Scientist: The target is a YegJ family protein from Labrys monachus, possibly just one domain of it: MKRGHAILTGLAVLWLAAAQGPGAANARHVPRSAEEGGIDVVAPDDPEMLAAISEARHRLAEFVAVLDGRTEDVSSLAVKIPIVDGDNTEYLWVNELSHDGDVFVGTVANDPVVVGNVVLGQRISFGKEQISDWHYVKNGRMRGSFTTCVELSRENPDEARALKLEIGLTCDEGT

The starting design is an antibody Fv: VH: QVQLVQSGAELKKPGASVKLSCKASGYTFTRFNISWVKQATGQGLEWIGEINPRADRAYYNEKFKGRATLTADKSTSTAYMELRSLRSEDSAVYFCARSGFFIGFGIWGTGTTVTVSS VL: DIQMTQSPSSLSASVGDRVTITCKASDHINGDLAWYQQKPGQAPRLLISGTSRRRTGVPSRFSGSGTGKDYTLTISSLQPEDFATYYCQQNGYIPYTFGGGTKVEIK

Predicted complex (target, then binder):
Amino acid sequence: MKRGHAILTGLAVLWLAAAQGPGAANARHVPRSAEEGGIDVVAPDDPEMLAAISEARHRLAEFVAVLDGRTEDVSSLAVKIPIVDGDNTEYLWVNELSHDGDVFVGTVANDPVVVGNVVLGQRISFGKEQISDWHYVKNGRMRGSFTTCVELSRENPDEARALKLEIGLTCDEGT
Amino acid sequence: QVQLVQSGAELKKPGASVKLSCKASGYTFTRFNISWVKQATGQGLEWIGEINPRADRAYYNEKFKGRATLTADKSTSTAYMELRSLRSEDSAVYFCARSGFFIGFGIWGTGTTVTVSS
Amino acid sequence: DIQMTQSPSSLSASVGDRVTITCKASDHINGDLAWYQQKPGQAPRLLISGTSRRRTGVPSRFSGSGTGKDYTLTISSLQPEDFATYYCQQNGYIPYTFGGGTKVEIK
């Protein structure tokens, strides 16, 4: 009978207390964004995308009011934030939100493709100033998603139209 | 025009493995996930797992974890499910479906029948 | 795992009847609820996602509603092609889970 420990070392293997272990990968009841697949890297000098981010930030008070006063007819509340990992930046959706003042906590709702420092289902803390987009659903219609609308305008038109119908997004057509 | 074409029926013995395929066409393969769903004869629907082709990452129903492996080949727009250590209760129709949060499973393959008998 | 309890398990109805099927989640699912129709020998067909959003091409006699844990599919005037098995599904939380199904039979 041998124990699984290496007798010769005698040293305990130190695990970081905040290790992102297998439990996070096996999390049940992990909510995800309405927009699976997320946005990889957004070029910061893209005029249309910068305008969309500016619009999202300009109307952020609308989102926060909905979050704070949320009723049963509102769902799918999420924000998009940049995650930085070395030289890489990836914009990810975060849901299951709460906040105290300008400090937000939420759950990563996309699978990262570029960054390696967060995983789907991870709880993270971030500042209000990091919010680059937001959305919520009310009465079957998605409000916000200003950066998503820019991305969809650059995709195959028939595929983009089908996806907008599936998620209830109008990109402010007819508002 | 959007479709998922599944591989043909399989007859296997207990203890064997099976690898099913699901070829996607008519849409951008990496934009959506592919889920796999089991339906035994006269039974309901059971979600096995989901592959995200963009992230190359799979999530599993715990019931199938350790026996099922989901993979995707972006170059051929094809998703795969391998099920190992087959038992008679694995006899079922296995569907692939295009999935994503909040959009429902809007596109389904026609299903692959797997029969496990001694 | 979030259990989806669907009722009734079967019902008999006539053409023109109003049919109501319920689905109860064991935990809050934030409106991420879909309804499927399945006929024998076929794959399921998505009718409704996001509680109430009807998929393109689905007749307007199909409607969905609900909040919290309690969800309903309604067929306002049953047609001959509507005799099938119906499933609810939550798809907001992994693992995704289906209800046990409701078989709607001709009376």

How does it sit?

Colleague: Every structure and outcome here is a model's prediction rather than a measurement. Numbering runs sequentially along each chain, not by an antibody scheme. VH CDR-H1 meets target Glu155 and Glu159, while CDR-H2 gathers around target Asp111. CDR-H3 and VL CDR-L3 lie along the target loop from His29 to Ala34, and arginines from both chains pair with target Glu166.

Scientist: The first step is VH Arg54→Leu. This CDR-H2 arginine forms a salt bridge with target Asp40, hydrogen-bonds to the Gly37 and Gly38 backbone, and rests against Val113. What happens?

Colleague: It is predicted to diminish binding. Leucine still touches target Gly37 and Val113, but the pose shifts and the polar links vanish, probably because a hydrocarbon side chain cannot supply them.

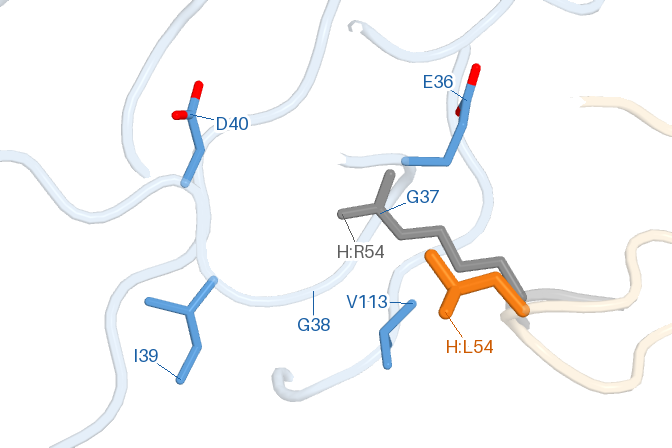
VH Arg54→Leu near target Gly37, Asp40 and Val113, with the old side chain gray, the new one orange and target residues blue. Each close-up shows one of several predicted models, with close polar atoms joined by dashes; the text follows the consensus of the predictions, so the two can differ.

Scientist: What about VH Phe102→Tyr with VL Gly92→Gln and Tyr93→Glu? The phenylalanine touches target Ala34, the tyrosine covers His29 to Pro31, and the glycine skims that loop.

Colleague: Together they are predicted to diminish binding. In a shifted pose, VH Tyr102 meets target Ser76 and the VL Gln92 backbone bonds to target His29, but VL Glu93 only grazes the loop. Losing that aromatic cover may contribute.

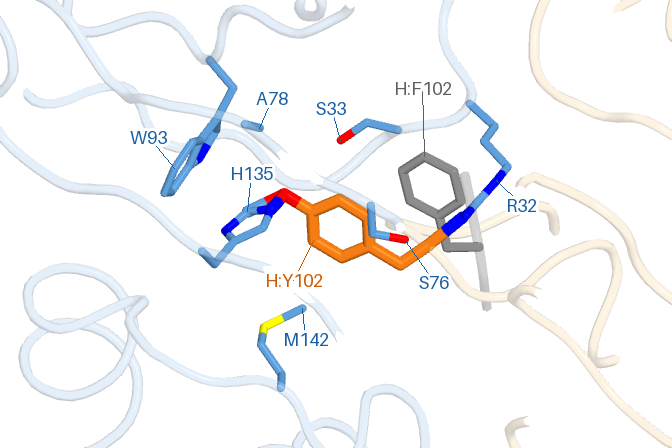
VH Phe102→Tyr, with target Arg32, Ser33 and Ser76.

Scientist: Next come VH Tyr59→Gln, VL Ser49→Arg and VL Tyr96→Phe. VH Tyr59 hydrogen-bonds to target Asp111 and leans on Leu120; the other two brush target Glu166 and Arg32, respectively.

Colleague: This step is predicted to diminish binding sharply, and no reliable pose emerges. VH Tyr59 has the most contact to lose, but its share is not isolated.

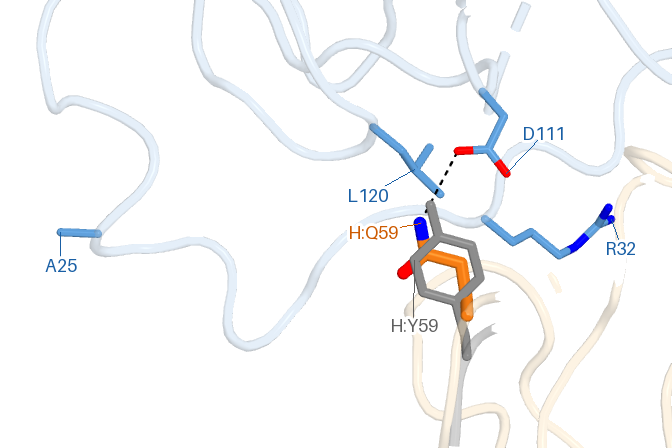
VH Tyr59→Gln near target Asp111 and Leu120.

Scientist: And VH Phe101→Glu and Phe102→Ser with VL Asp32→Leu? The CDR-H3 rings lie against target Arg32 to Ala34, and the aspartate lightly touches target Ser76.

Colleague: The set is predicted to diminish binding greatly, leaving the placement uncertain. Replacing both rings with polar groups plausibly removes useful nonpolar surface.

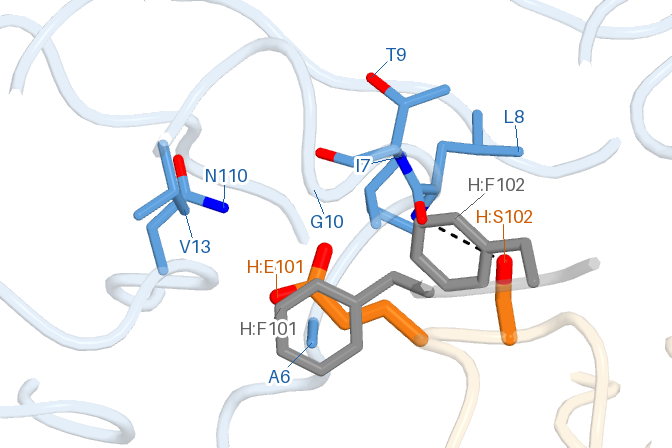
VH Phe101→Glu and Phe102→Ser, with target residues Ala6 to Gly10 and Asn110.

Scientist: VH Phe32 in CDR-H1 rests on target Leu163. What does Phe32→Tyr do?

Colleague: It is predicted to boost binding, and this becomes the best design so far. The tyrosine only grazes target Leu163 and Glu166. VH Arg57 settles against target Asp111 while some VL contacts fade, so the contacts don't clearly explain the gain.

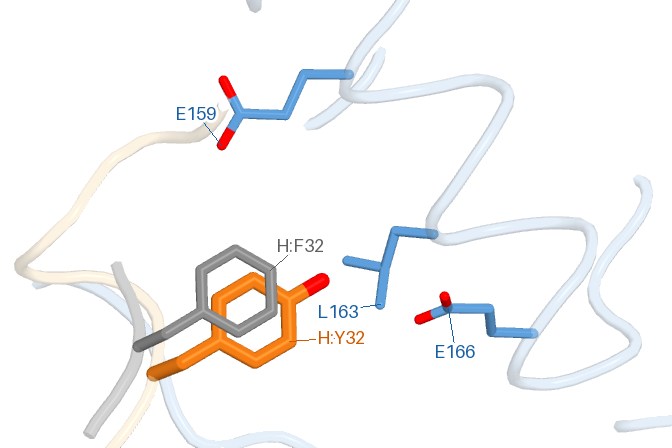
VH Phe32→Tyr beside target Glu159, Leu163 and Glu166.

Scientist: On that background, what of VH Asn52→Ser with VL Pro95→Tyr and Tyr96→Phe? The asparagine hydrogen-bonds to target Asp111; the CDR-L3 pair skims target Arg28 and Arg32.

Colleague: The combination is predicted to diminish binding. VL Tyr95 reaches target Ala27, but VL Phe96 has no lasting contact and VH Ser52 lacks the hydrogen bond, perhaps because serine is too short.

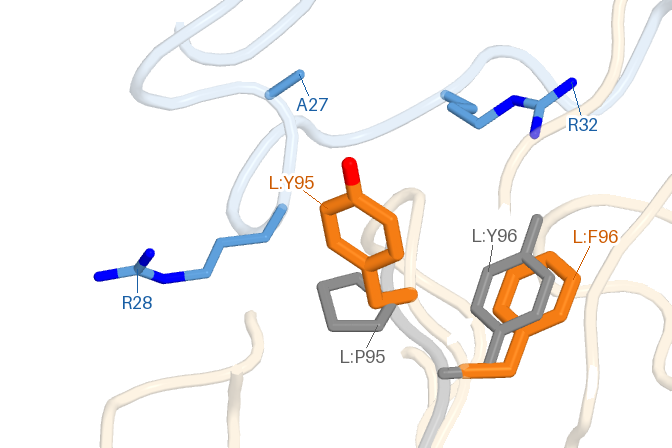
VL Pro95→Tyr and Tyr96→Phe near target Ala27, Arg28 and Arg32.

Scientist: Now VH Asn33→Arg, VL Asn30→Asp and VL Ser52→Ile. The asparagines brush target Glu36 and Ser75, respectively, and the serine has no steady partner.

Colleague: These are predicted to boost binding and are carried forward in the best design so far. The pose shifts, and VH Arg33 forms a salt bridge with target Asp111. VL Asp30 touches target Ser75 and hydrogen-bonds to the Ser76 backbone, while VL Ile52 sits against target Asn139 and Gly140. Each loosely engaged position gains a partner, so any could contribute.

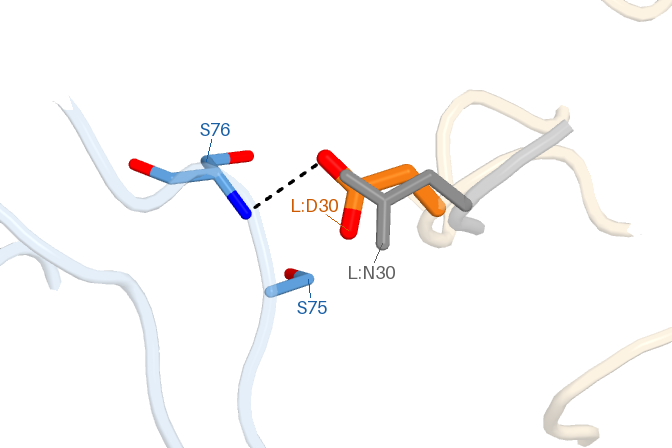
VL Asn30→Asp beside target Ser75 and Ser76.

Scientist: From there, how do VH Ala55→Pro, Phe102→Tyr and Ile103→Phe fare? The alanine touches target Asp111, the phenylalanine now meets Pro31 and Ile167, and the isoleucine lies against Glu166.

Colleague: They are predicted to diminish binding. VH Pro55 adds contact with target Val113, and VH Tyr102 touches target Ala34 and Ile167. However, VH Phe103 finds no stable partner and VH Arg54 loses target Glu36, which may outweigh the additions.

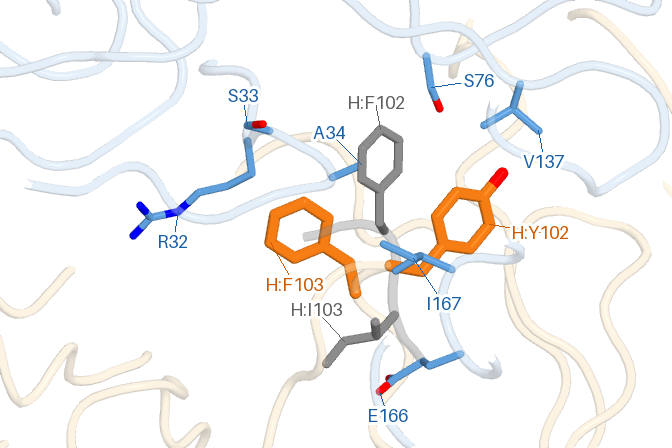
VH Phe102→Tyr and Ile103→Phe, with target Ala34, Glu166 and Ile167.

Scientist: And VH Ala55→Ser alone, at that contact with target Asp111?

Colleague: Small as it is, the substitution is predicted to diminish binding severely, with no dependable pose. A hydroxyl may be hard to accommodate there, though the contacts offer no explanation.

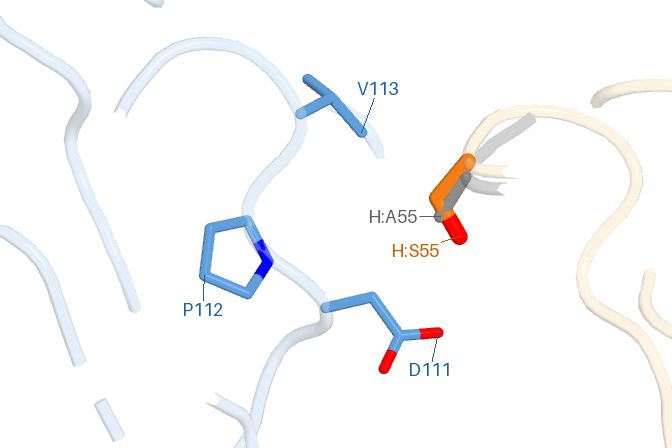
VH Ala55→Ser near target Asp111, Pro112 and Val113.

Scientist: What about VL His28→Lys, Arg53→Lys and Gly92→Pro? The histidine has no steady partner, and the glycine skims target Ala27 and His29. The arginine touches target Gly140 and Ile167 and bonds to the Glu166 backbone.

Colleague: Binding is predicted to stay about the same, so these are not kept. In a shifted pose, VL Lys53 bonds to the target Leu165 backbone, VL Pro92 makes a backbone hydrogen bond with target Arg32, and VL Lys28 stays free. VH Arg33 also nears the like-charged target Arg32, so gains and costs may cancel.

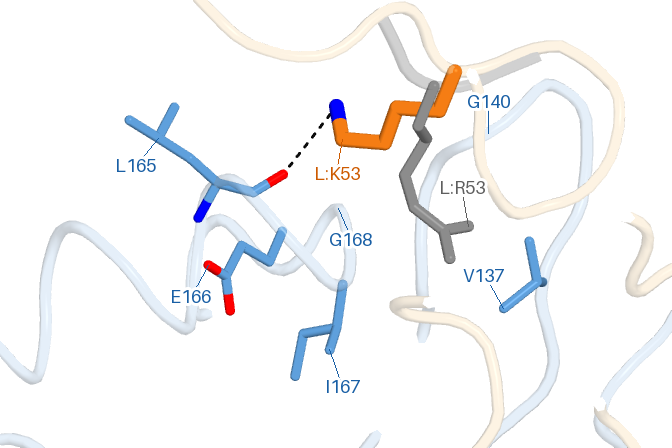
VL Arg53→Lys near target Gly140, Leu165, Glu166 and Ile167.

Scientist: VH Arg31 pairs with target Glu155, touches Ser33 and bonds to the Ala34 backbone. What does Arg31→Lys do?

Colleague: It is predicted to diminish binding steeply, and the model cannot place the Fv with confidence. Charge alone seems insufficient; arginine's branched tip may be needed to bridge these partners.

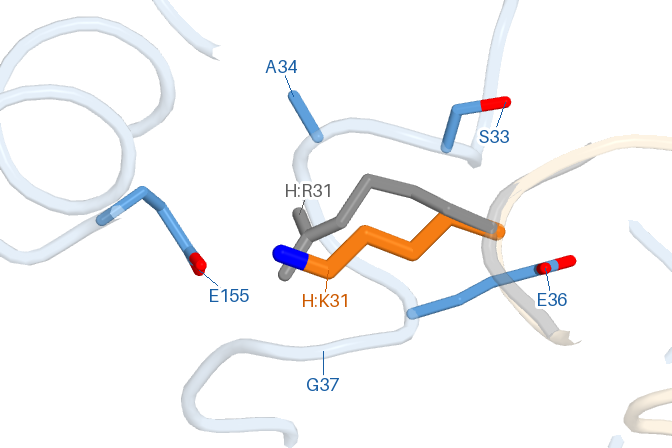
VH Arg31→Lys overlaid on the earlier design's pose, near target Ser33, Ala34 and Glu155.

Scientist: And VL Asp30→Leu, where the aspartate meets target Ser75 and the Ser76 backbone?

Colleague: That is predicted to diminish binding greatly, with no trustworthy pose. Leucine is similar in size but its side chain cannot hydrogen-bond, suggesting this spot favors a polar group.

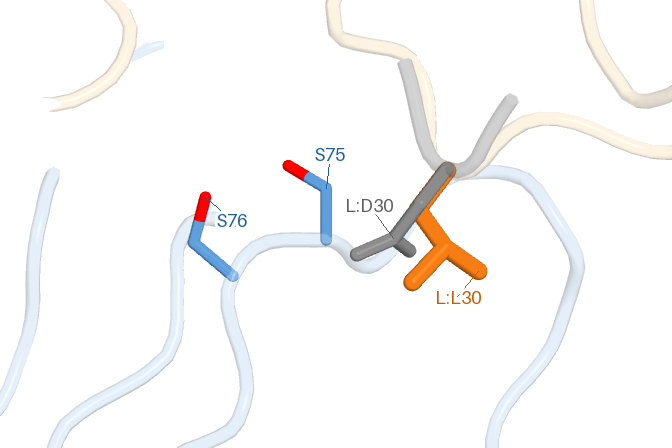
VL Asp30→Leu beside target Ser75 and Ser76.

Scientist: VH Phe101 now spans target Arg28 to Pro31. What happens with Phe101→Ala?

Colleague: Trimming the ring is predicted to diminish binding by a large margin. Alanine still touches target His29, Val30 and Pro31 but loses Arg28. A methyl group presumably covers too little of the loop.

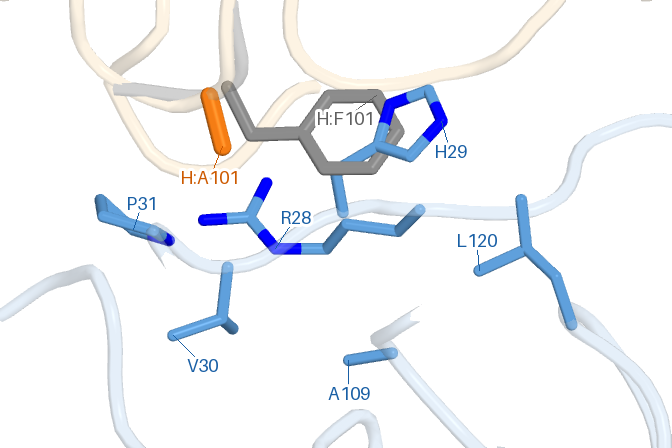
VH Phe101→Ala along target Arg28, His29, Val30 and Pro31.

Scientist: How about VH Tyr59→Trp, at the contact with target Asp111 and Leu120?

Colleague: It is predicted to diminish binding sharply, leaving the pose unresolved. Like glutamine earlier, tryptophan lacks the phenol group, which may be what lets tyrosine bond to the aspartate while resting on the leucine.

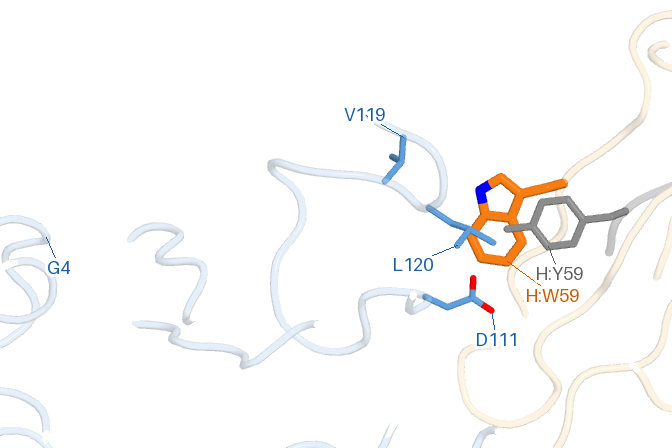
VH Tyr59→Trp near target Asp111, Val119 and Leu120.

Scientist: Take VH Arg33→Lys and Arg54→Gly with VL Asp32→Val. The first arginine pairs with target Asp111, the second holds target Glu36 and Val113, and the aspartate brushes target Ser76.

Colleague: The trio is predicted to diminish binding heavily, and no convincing pose results. Glycine abandons the side-chain contacts and lysine may pair differently, but their effects cannot be separated from the valine's.

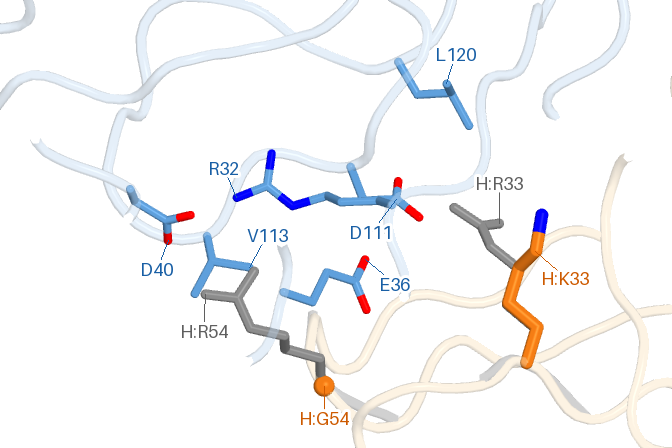
VH Arg54→Gly and Arg33→Lys overlaid on the earlier design's pose, near target Glu36, Asp111 and Val113.

Scientist: And VH Arg57→Trp, where the arginine lies against target Asp111?

Colleague: This too is predicted to diminish binding greatly, without a reliable placement. A rigid, neutral ring probably suits that acidic spot less than a flexible, positive side chain.

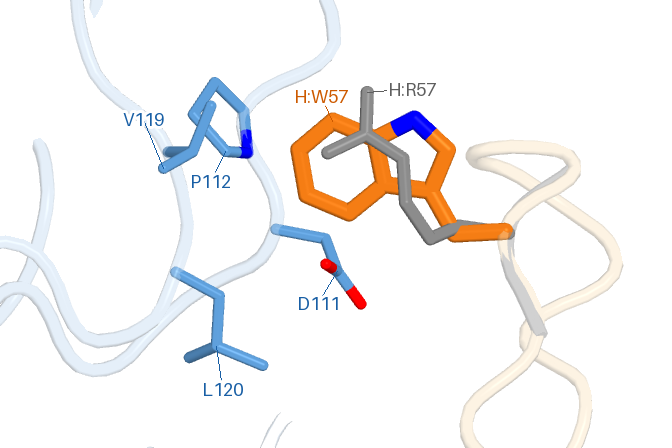
VH Arg57→Trp overlaid on the earlier design's pose, near target Asp111, Pro112 and Leu120.

Scientist: Which design is best overall?

Colleague: The one carrying VH Phe32→Tyr and Asn33→Arg with VL Asn30→Asp and Ser52→Ile. It is predicted to bind far better than the start, with a confidently modelled interface: VH: QVQLVQSGAELKKPGASVKLSCKASGYTFTRYRISWVKQATGQGLEWIGEINPRADRAYYNEKFKGRATLTADKSTSTAYMELRSLRSEDSAVYFCARSGFFIGFGIWGTGTTVTVSS VL: DIQMTQSPSSLSASVGDRVTITCKASDHIDGDLAWYQQKPGQAPRLLISGTIRRRTGVPSRFSGSGTGKDYTLTISSLQPEDFATYYCQQNGYIPYTFGGGTKVEIK

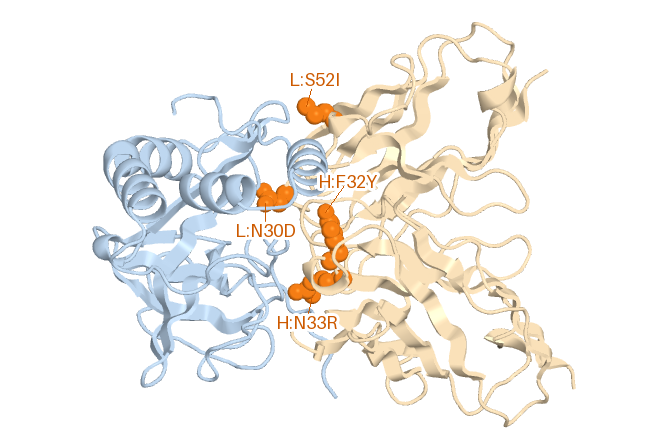
The final complex, with the target pale blue, the binder pale orange and side chains that differ from the start as orange spheres.

Scientist: So what does this target want from a binder?

Colleague: The predictions favor arginines and hydrogen-bond donors facing its acidic residues. Target Asp111 is the hub, surrounded by VH Arg33, Asn52, Ala55, Arg57 and Tyr59. VH Arg31 pairs with target Glu155, and VH Arg54 holds the target Glu36 backbone. VH Thr28 with target Glu159, and VH Arg98 and VL Arg55 with target Glu166, persist but are untested.

They also favor a large ring at VH 101 over target Arg28 to Pro31, a polar residue such as aspartate at VL 30, and tyrosine over phenylalanine at VH 32. VL Ile52 belongs to a favorable combination, though its own share is unknown.

They argue against tryptophan at VH 57 or 59, leucine at VH 54 or VL 30, and alanine at VH 101. Even conservative substitutions, lysine at VH 31 or serine at VH 55, are predicted to diminish binding sharply.